# Supplementary Note: Sequence Edits in a Nanobody Against a Carrier Domain-Containing Protein

An exposed phenylalanine, set in a loop among acidic residues, is the most distinctive feature of the site examined here. The site belongs to a carrier domain-containing protein from *Sellimonas intestinalis*; carrier domains typically shuttle covalently attached cargo between enzymes. The binder was a nanobody, a single antibody domain that contacts its target mainly through three loops, CDR1 to CDR3. Structures and outcomes alike were computed, not measured: each edit was judged by how favorable a structure prediction model found the resulting interface.

Target sequence: MSKNDICEKVMGILKQILDYNNGLIPTTYTEEFGERLSSIEFVTFIVEIESEFEIEIDDDDFELNNMDTVEKIANLVTRYLSEEASQ

Starting nanobody sequence: QVQLVESGGGLVRTGGSLRLSCAASGSISFLLLTKWYRQAPGLQREWIATIAIGAPVRYASSVEGRFTGSRENEETVYLYLNNLEPEDTAVYYCEVLVLSEFKFYWGQGTQVTVSS

This is the structural model for those sequences.
């Protein structure tokens, strides 16, 4: 799965949440969106990411500043998928 | 300060069942996310289930169909362990994300021992 494919999936999940809360949808993968999500919405978002990619994000990575752009999340997902392949 | 207590472990025979609980306390506790892990002696910690508000419970393939997670209320989560096998012997831990602090807490663990 390419990084661009990951970015598209992450953006799709984010758009669903932002559409629901009338939040402004980012137009690029590098646009920061962290302040557009409540704590509950952020948890929902990350759990949906875990489900989509079948990964378990560690609590050390589970931090808003590390996950406030689509690109940052895609980089993190790429790392987890690479670690699973090495197993 | 949030206190997290796991309970419900014990000794059971193969094919037996247990109910584990993970309960948080404190004036500001509210469980957004609960993850269950287990660790057998000499092995790495294994994720087994994720229970979150508004999402279906997710399970590791090793326990899917045998274990069931449920959220009892804002402060308590259960994990039902059914059709237990000796390979399920481990210390079971819950990890919770508490809303008010947006911080993860771990319980002390509860021992599950499955005899043949």
């Amino acid at each position: 799965m390419s990084k661009n494919d990951i970015c598209e999936k992450v953006m799709g999940i984010l758009k669903q949440i932002l559409d629901y809360n009338n939040g402004l949808i980012p137009t690029t993968y590098t646009e920061e969106f962290g302040e557009r999500l409540s704590s509950i919405e952020f948890v929902t978002f990350i759990v949906e990411i875990e489900s989509e990619f079948e990964i378990e994000i560690d609590d050390d990575d589970f931090e808003l500043n590390n996950m406030d752009t689509v690109e940052k999340i895609a980089n993190l997902v790429t790392r987890y998928l690479s670690e699973e392949a090495s197993q | 300060q949030v206190q997290l207590v796991e309970s419900g472990g014990g000794l059971v025979r193969t094919g037996g069942s247990l109910r584990l609980s993970c309960a948080a306390s404190g004036s500001i506790s509210f469980l957004l996310l609960t993850k269950w892990y287990r660790q057998a002696p000499g092995l790495q910690r294994e994720w087994i289930a994720t229970i979150a508000i508004g999402a279906p419970v997710r399970y590791a393939s090793s326990v899917e169909g045998r274990f069931t997670g449920s959220r009892e209320n804002e402060e308590t989560v259960y994990l039902y362990l059914n059709n237990l096998e000796p390979e399920d012997t481990a210390v079971y831990y819950c990890e919770v994300l508490v809303l008010s602090e947006f911080k993860f807490y771990w319980g002390q663990g509860t021992q599950v021992t499955v005899s043949s």

Residues are numbered sequentially along each chain, not by an antibody numbering scheme. The phenylalanine is target Phe62. Near it lie a nonpolar helical patch (Ile40, Val43, Val47) and several acids (Glu48, Glu50, Glu54, Glu56, Asp59). In the starting model, binder Leu33, Phe102 and Phe104 rested against Phe62, while Lys35 and Arg58 paired with the acids. Each design below changed the parent sequence, meaning the best design up to that point.

## A55L/F104P

Relative to the parent sequence, A55L/F104P was predicted to make the nanobody a much poorer binder of the target. Ala55, in CDR2, had only grazed target Val47, whereas Phe104, in CDR3, had lain against Asp59 and Phe62. The model could not place the edited binder reliably, so its new contacts cannot be read. Proline has no aromatic ring to cover Phe62, which may have contributed, but the two edits were not separated. The parent sequence was kept.

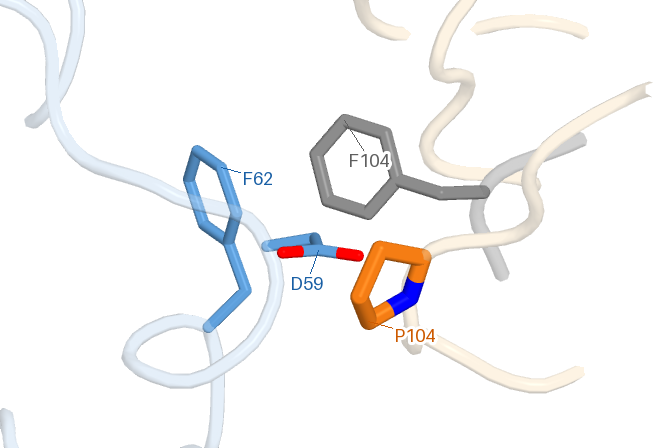
Close-up of F104P, with the old side chain in gray, the new one in orange and target residues Asp59 and Phe62 in blue. The close-ups each come from a single predicted structure, whose polar contacts are dashed; the discussion ignores those that don't recur across predictions.

## L33Y/F104Y

The complex formed by the target and the binder bearing L33Y/F104Y was likely much looser than with the parent sequence. Leu33, in CDR1, had touched Phe62, as had Phe104, which also met Asp59. No dependable arrangement emerged for either tyrosine. Both edits added a polar hydroxyl to a nonpolar side chain, a plausible handicap beside Phe62, though the share of each is unknown. The parent sequence stayed in place.

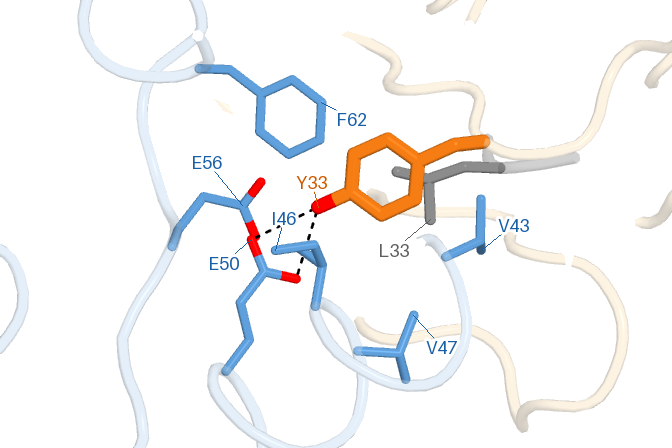
Close-up of L33Y with target residues Val43, Ile46, Val47, Glu50, Glu56 and Phe62.

## L33V/L97I

Our model estimated that L33V/L97I strongly diminished binding. Leu33 had rested on Phe62, and Leu97, in CDR3, had made slight contact with Val43 and Phe62. Both replacements were still nonpolar, so lost greasiness cannot be the explanation. The altered side chain shapes may have fitted less well, but the variant's position was too uncertain to show this. The parent sequence was retained.

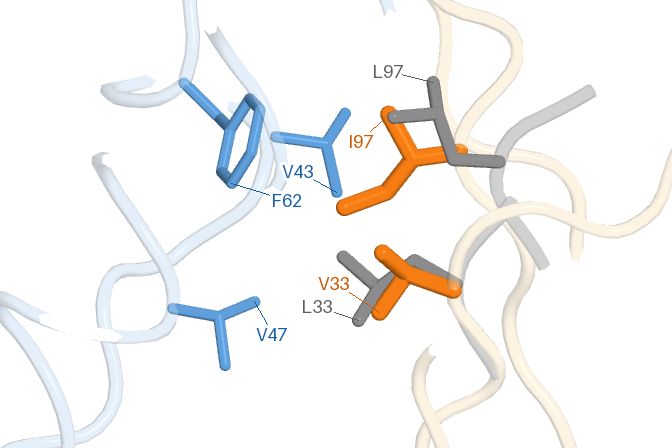
Close-up of L33V and L97I, with the variant laid onto the parent's pose, near target residues Val43, Val47 and Phe62.

## K35H/F102V

Predicted engagement of the target by the K35H/F102V variant waned sharply. Lys35, in CDR1, had formed a salt bridge with Glu50 and a hydrogen bond to the backbone of Ile57. Phe102, in CDR3, had covered Ser39, Phe42, Val43 and Phe62. Histidine is less reliably charged than lysine, and valine is much smaller than phenylalanine, so either edit could have hurt. With no trustworthy placement of the variant, they cannot be told apart. The parent sequence was unchanged.

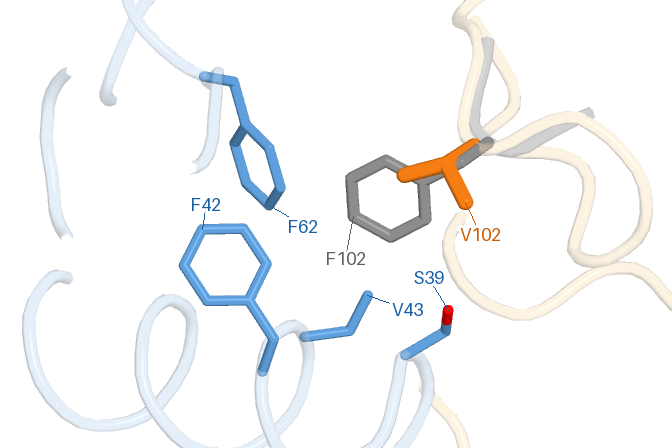
Close-up of F102V, with the variant laid onto the parent's pose, near target residues Ser39, Phe42, Val43 and Phe62.

## L33E/F104M

The likely effect of L33E/F104M was that binding got much weaker. Both original side chains had lain against Phe62, with Phe104 also touching Asp59. The new contacts could not be determined. Glutamate brought negative charge to a site already rich in acids, a probable source of repulsion, while methionine kept a nonpolar side chain at 104 but gave up the ring. The parent sequence remained the one to edit.

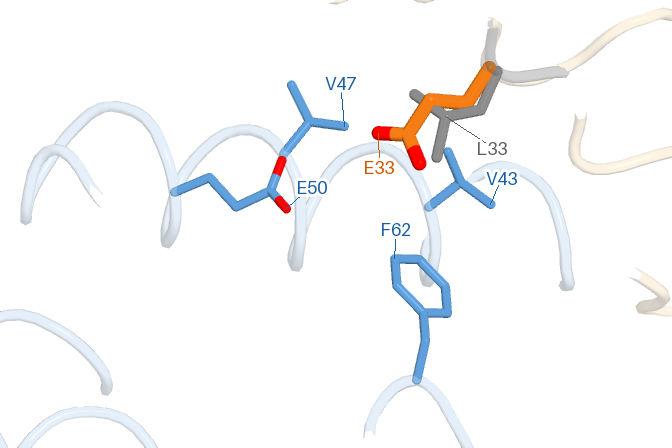
Close-up of L33E, with the variant laid onto the parent's pose, near target residues Val43, Val47, Glu50 and Phe62.

## L99P/F104K

Relative to the parent sequence, L99P/F104K was predicted to make the nanobody a far poorer binder of the target. Leu99, in CDR3, had made only marginal contact with Ser39 and Ile40; Phe104 had the more substantial contacts, with Asp59 and Phe62. Lysine could in principle attract Asp59, but it would also replace an aromatic surface facing Phe62. The model gave no clear view of the outcome at either position. The parent sequence was carried forward.

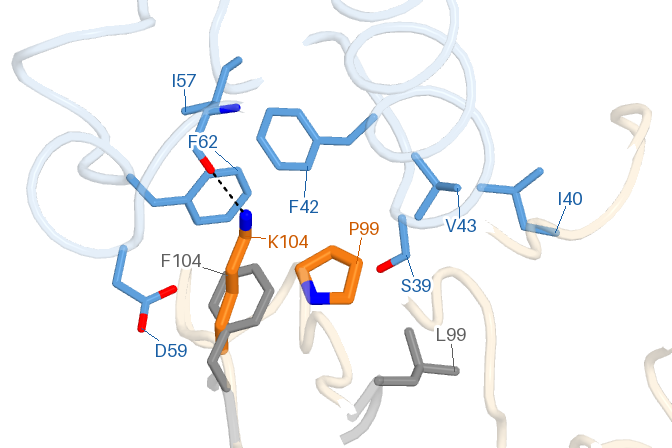
Close-up of L99P and F104K with target residues Ser39, Ile40, Phe42, Val43, Ile57, Asp59 and Phe62.

## K35Y/F104S

The complex formed by the target and the binder bearing K35Y/F104S was likely much looser than with the parent sequence. Tyrosine at 35 could not supply the positive charge that had paired with Glu50, and serine at 104 was too small to replace the ring against Phe62. Either loss might account for the result. The variant's own contacts remained unresolved, and the parent sequence was kept.

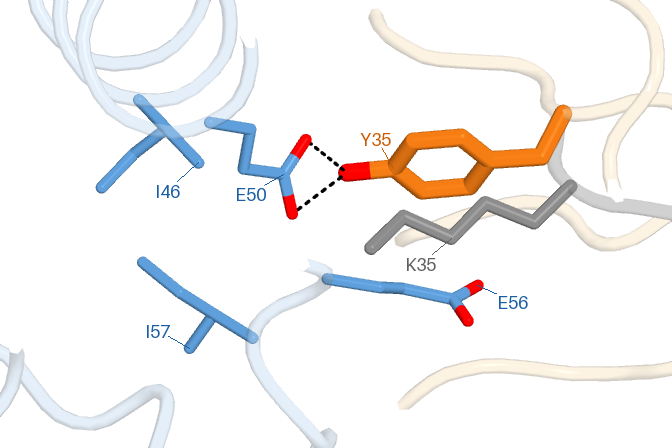
Close-up of K35Y with target residues Ile46, Glu50, Glu56 and Ile57.

## R58L/L97W

Our model estimated that R58L/L97W greatly diminished binding. Arg58, in CDR2, had touched Glu50 and Ser51 and formed a salt bridge with Glu56; Leu97 had lightly met Val43 and Phe62. Leucine removed a positive charge from an acidic neighborhood, while tryptophan put far more bulk at 97. Which mattered more is unclear, since the variant had no reliably predicted position. The parent sequence stood.

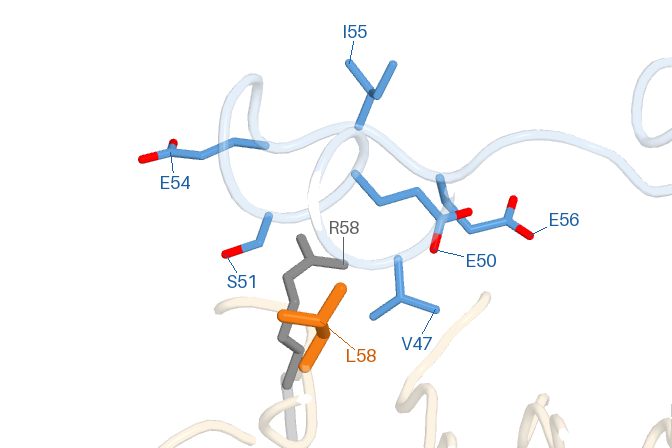
Close-up of R58L with target residues Val47, Glu50, Ser51, Glu54, Ile55 and Glu56.

## I28L/S100A

Predicted engagement of the target by the I28L/S100A variant intensified. Neither residue 28, in CDR1, nor residue 100, in CDR3, had a lasting target contact before or after the edit. The contacts therefore do not explain the gain, and neither edit can be credited alone. This design became the new parent sequence, carrying Leu28 and Ala100.

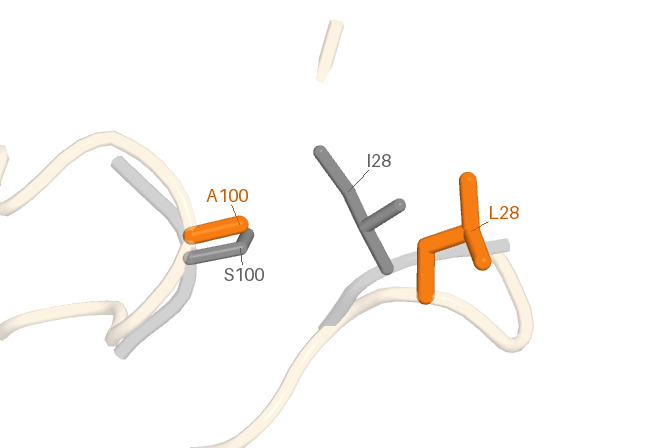
Close-up of I28L and S100A, with no target residue near enough to be drawn.

## F30V/F104K

The likely effect of F30V/F104K was that binding got much weaker. Phe30, in CDR1, had no stable target contact in this parent, whereas Phe104 still lay against Asp59 and Phe62. Here too, lysine offered a charge opposite to that of Asp59 but gave up the aromatic surface. The variant could not be placed dependably, and the part played by F30V is unknown. The parent sequence with Leu28 and Ala100 was retained.

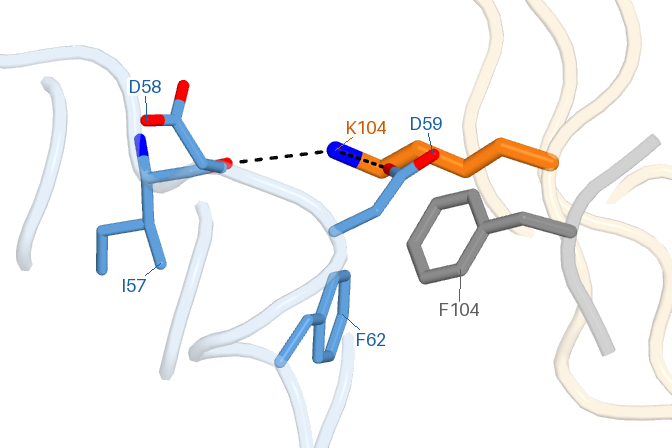
Close-up of F104K with target residues Ile57, Asp58, Asp59 and Phe62.

## R58S/E95N

Relative to the parent sequence, R58S/E95N was predicted to make the nanobody an equivalent binder of the target. Arg58 had touched Ser51 and bridged to Glu56; Ser58 kept no steady contact. In CDR3, Glu95 had sat close to Asp59 despite their like charges, and neutral Asn95 met Asp59 only lightly. Elsewhere, binder Tyr37 gained contact and a hydrogen bond with Glu56, and Trp106 gained a hydrogen bond to Asp59. Trp47 lost its hydrogen bond to Glu56, and Phe102 lost contact with Val43. Relief of charge repulsion may have offset the lost salt bridge. The parent sequence was not replaced.

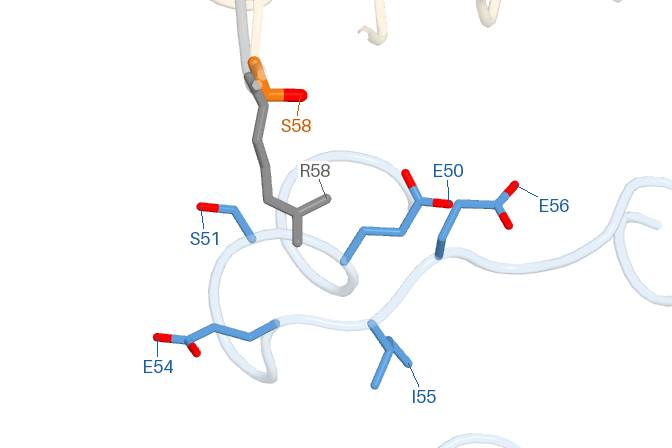
Close-up of R58S with target residues Glu50, Ser51, Glu54, Ile55 and Glu56.

## L28D/A55V

The complex formed by the target and the binder bearing L28D/A55V was likely tighter than with the parent sequence. Residue 28 again had no steady target contact, either as leucine or as aspartate. Ala55 had only brushed Val47, while Val55 settled against Val47 and Glu48, and nearby Thr50 also gained contact with Val47. The larger nonpolar side chain at 55 probably helped, although L28D was not tested separately. This design became the parent sequence, now with Asp28, Val55 and Ala100.

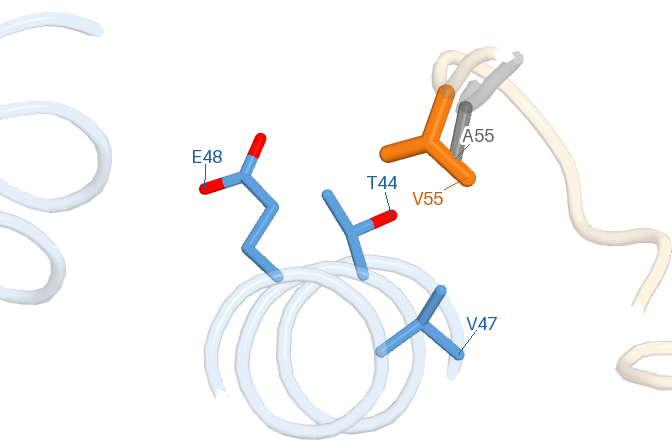
Close-up of A55V with target residues Thr44, Val47 and Glu48.

## F30L/F102R

Our model estimated that F30L/F102R strongly diminished binding. In this parent, Phe30 touched Ile40, and Phe102 covered Ser39, Phe42 and Val43. Leu30 lost its contact, and Arg102 kept only a hydrogen bond to Ser39. Val55 gained contact with Thr44. Exchanging a nonpolar ring for a charged chain probably suited the greasy patch poorly, though F30L may also have contributed. The parent sequence was kept.

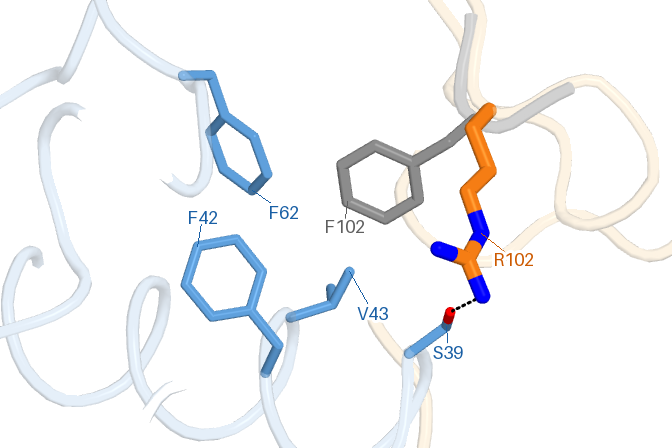
Close-up of F102R with target residues Ser39, Phe42, Val43 and Phe62.

## V57P/R58K

Predicted engagement of the target by the V57P/R58K variant waned severely. Residue 57, in CDR2, touched nothing steadily before or after. Arg58 had met Ser51 and Glu54, hydrogen-bonded to the backbone of Ile55 and bridged to Glu56. Lys58 kept Ser51 but paired with Glu48 instead. Tyr37 gained contact and a hydrogen bond with Glu56, Val55 gained Thr44, and Ala52 lost Val47. Retaining positive charge at 58 evidently did not preserve arginine's set of contacts; proline's effect is unresolved. The parent sequence went forward unchanged.

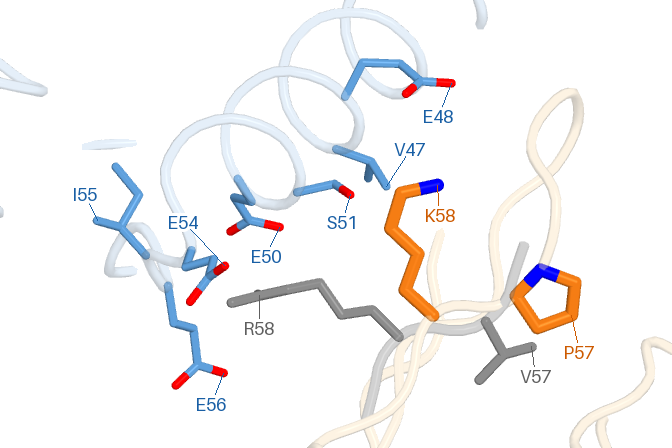
Close-up of V57P and R58K with target residues Val47, Glu48, Glu50, Ser51, Glu54, Ile55 and Glu56.

## R58K/E101D

The likely effect of R58K/E101D was that binding got weaker. Lys58 kept only its contact with Ser51, losing arginine's contact with Glu54, hydrogen bond to the backbone of Ile55 and salt bridge with Glu56. Residue 101, in CDR3, had no steady contact in either form, and its charge was preserved. Tyr37 gained a hydrogen bond to Glu56, but Lys35 lost its hydrogen bond to the backbone of Ile57, Ala52 lost Val47 and Phe102 lost Ser39. The poorer contacts at 58 plausibly contributed. The parent sequence was retained.

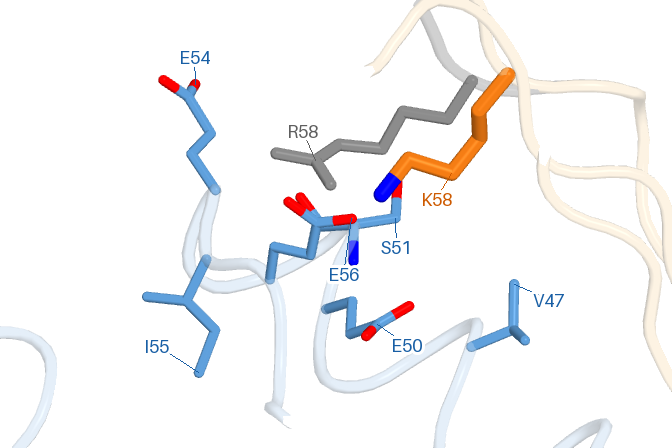
Close-up of R58K with target residues Val47, Glu50, Ser51, Glu54, Ile55 and Glu56.

## K35L/R58K

Relative to the parent sequence, K35L/R58K was predicted to make the nanobody a much poorer binder of the target. Lys35 had bridged to Glu50 and hydrogen-bonded to the backbone of Ile57, and leucine's uncharged side chain can do neither. Arg58 was again replaced by lysine. The model did not settle on a usable arrangement, so the individual effects remain uncertain. The parent sequence stayed the same.

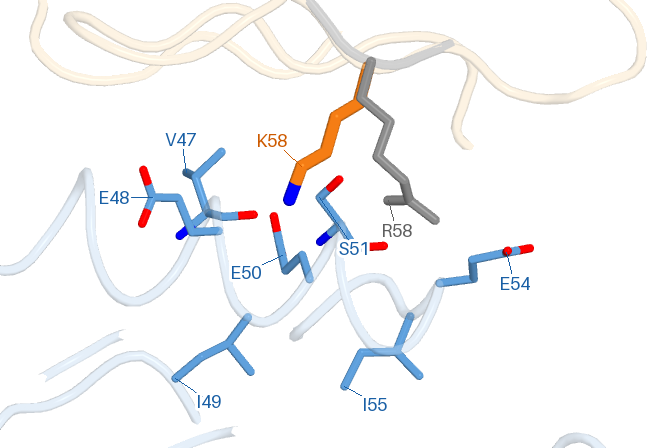
Close-up of R58K, with the variant laid onto the parent's pose, near target residues Val47, Glu48, Ile49, Glu50, Ser51, Glu54 and Ile55.

## L33I/R58L

The complex formed by the target and the binder bearing L33I/R58L was likely much looser than with the parent sequence. Ile33 kept leucine's contacts with Val43 and Phe62. Leu58 met Val47 and Ser51 but lost Glu54, the hydrogen bond to the backbone of Ile55 and the salt bridge with Glu56. Lys35 gained a salt bridge with Glu56, Tyr37 gained a hydrogen bond to it, and Val55 gained Thr44. The lost charge at 58 is a likely contributor, but L33I cannot be cleared. The parent sequence was kept.

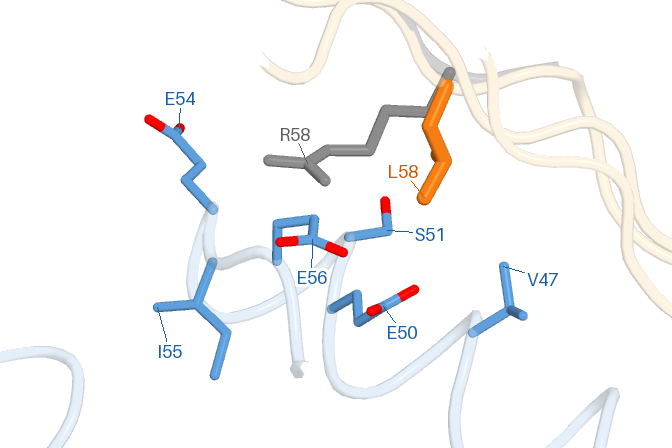
Close-up of R58L with target residues Val47, Glu50, Ser51, Glu54, Ile55 and Glu56.

## L32I/F104R

Our model estimated that L32I/F104R greatly diminished binding. Leu32, in CDR1, had rested on Ile40 and Val43, and Phe104 on Asp59 and Phe62. Isoleucine stayed nonpolar, whereas arginine exchanged the aromatic ring for a charged chain, which seems the more disruptive change. That remains an inference, because the variant's contacts could not be established. The parent sequence held.

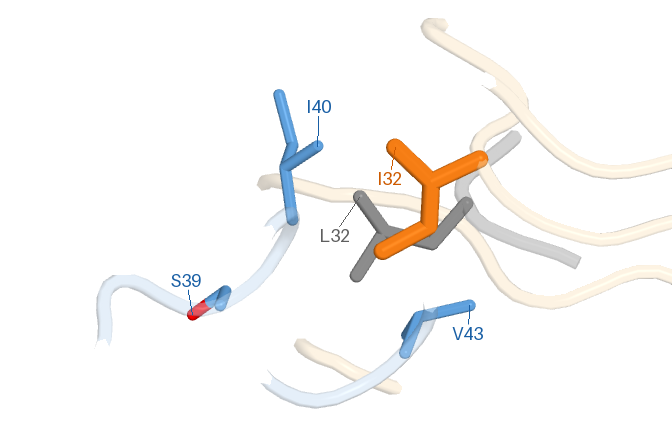
Close-up of L32I with target residues Ser39, Ile40 and Val43.

## L32F/L99Y

Predicted engagement of the target by the L32F/L99Y variant waned. Phe32 kept contact with Ile40 and Val43 and added Ser39; Tyr99, like Leu99 before it, barely reached Ser39. The contacts do not explain the decline, since none was lost at either position. The parent sequence was not replaced.

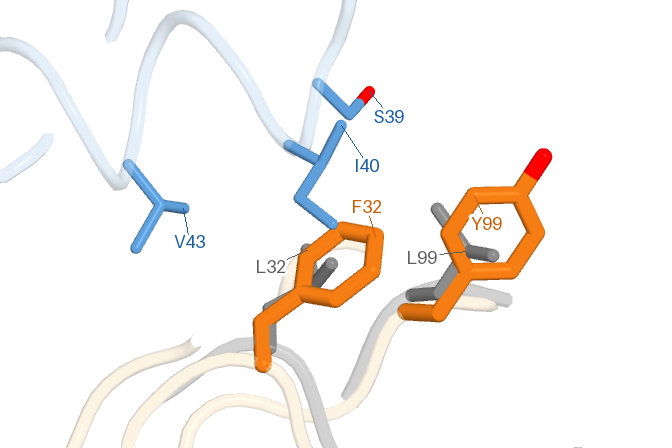
Close-up of L32F and L99Y with target residues Ser39, Ile40 and Val43.

## Final design

The best design overall was the one that introduced L28D/A55V on top of I28L/S100A. It differed from the starting nanobody by I28D, A55V and S100A, and was predicted to bind far better than the start.

Final nanobody sequence: QVQLVESGGGLVRTGGSLRLSCAASGSDSFLLLTKWYRQAPGLQREWIATIAIGVPVRYASSVEGRFTGSRENEETVYLYLNNLEPEDTAVYYCEVLVLAEFKFYWGQGTQVTVSS

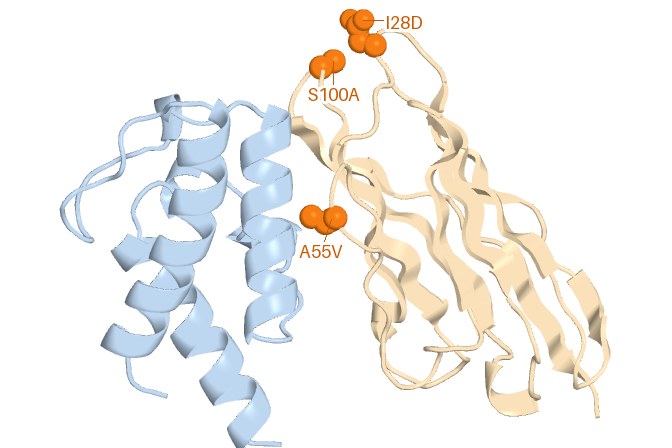
The whole final complex, with the target in pale blue, the binder in pale orange and the side chains that differ from the start shown as orange spheres.

## What this target wants from a binder

The predictions favor a nonpolar surface flanked by well-placed positive charge. In the final model, Phe30, Leu32 and Phe102 covered the helical patch around Ile40 and Val43, while Leu33, Leu97 and Phe104 met Phe62. Phenylalanine looked best at 102 and 104: every replacement tried there came with a large predicted loss, including tyrosine, lysine and arginine at 104. Leucine was likewise favored at 33, even over valine and isoleucine. All these edits were paired with others, so the cost of each alone is uncertain.

At position 35, the predictions favor lysine, which can pair with Glu50 and reach the backbone of Ile57; histidine, tyrosine and leucine all appeared in much weaker designs. At 58, arginine made the fullest set of contacts with the Glu54 to Glu56 loop, and lysine was not an equal substitute. Arginine was not strictly required, however, since serine paired with E95N held even in an earlier parent.

In CDR2, a modest nonpolar side chain at 55, such as valine, appears to suit Val47. Added negative charge is best avoided where it would face the target's acids, and Glu95, still close to Asp59, remains a questionable feature. The gains that accompanied edits at 28 and 100 have no explanation in the contacts, so they offer no general rule.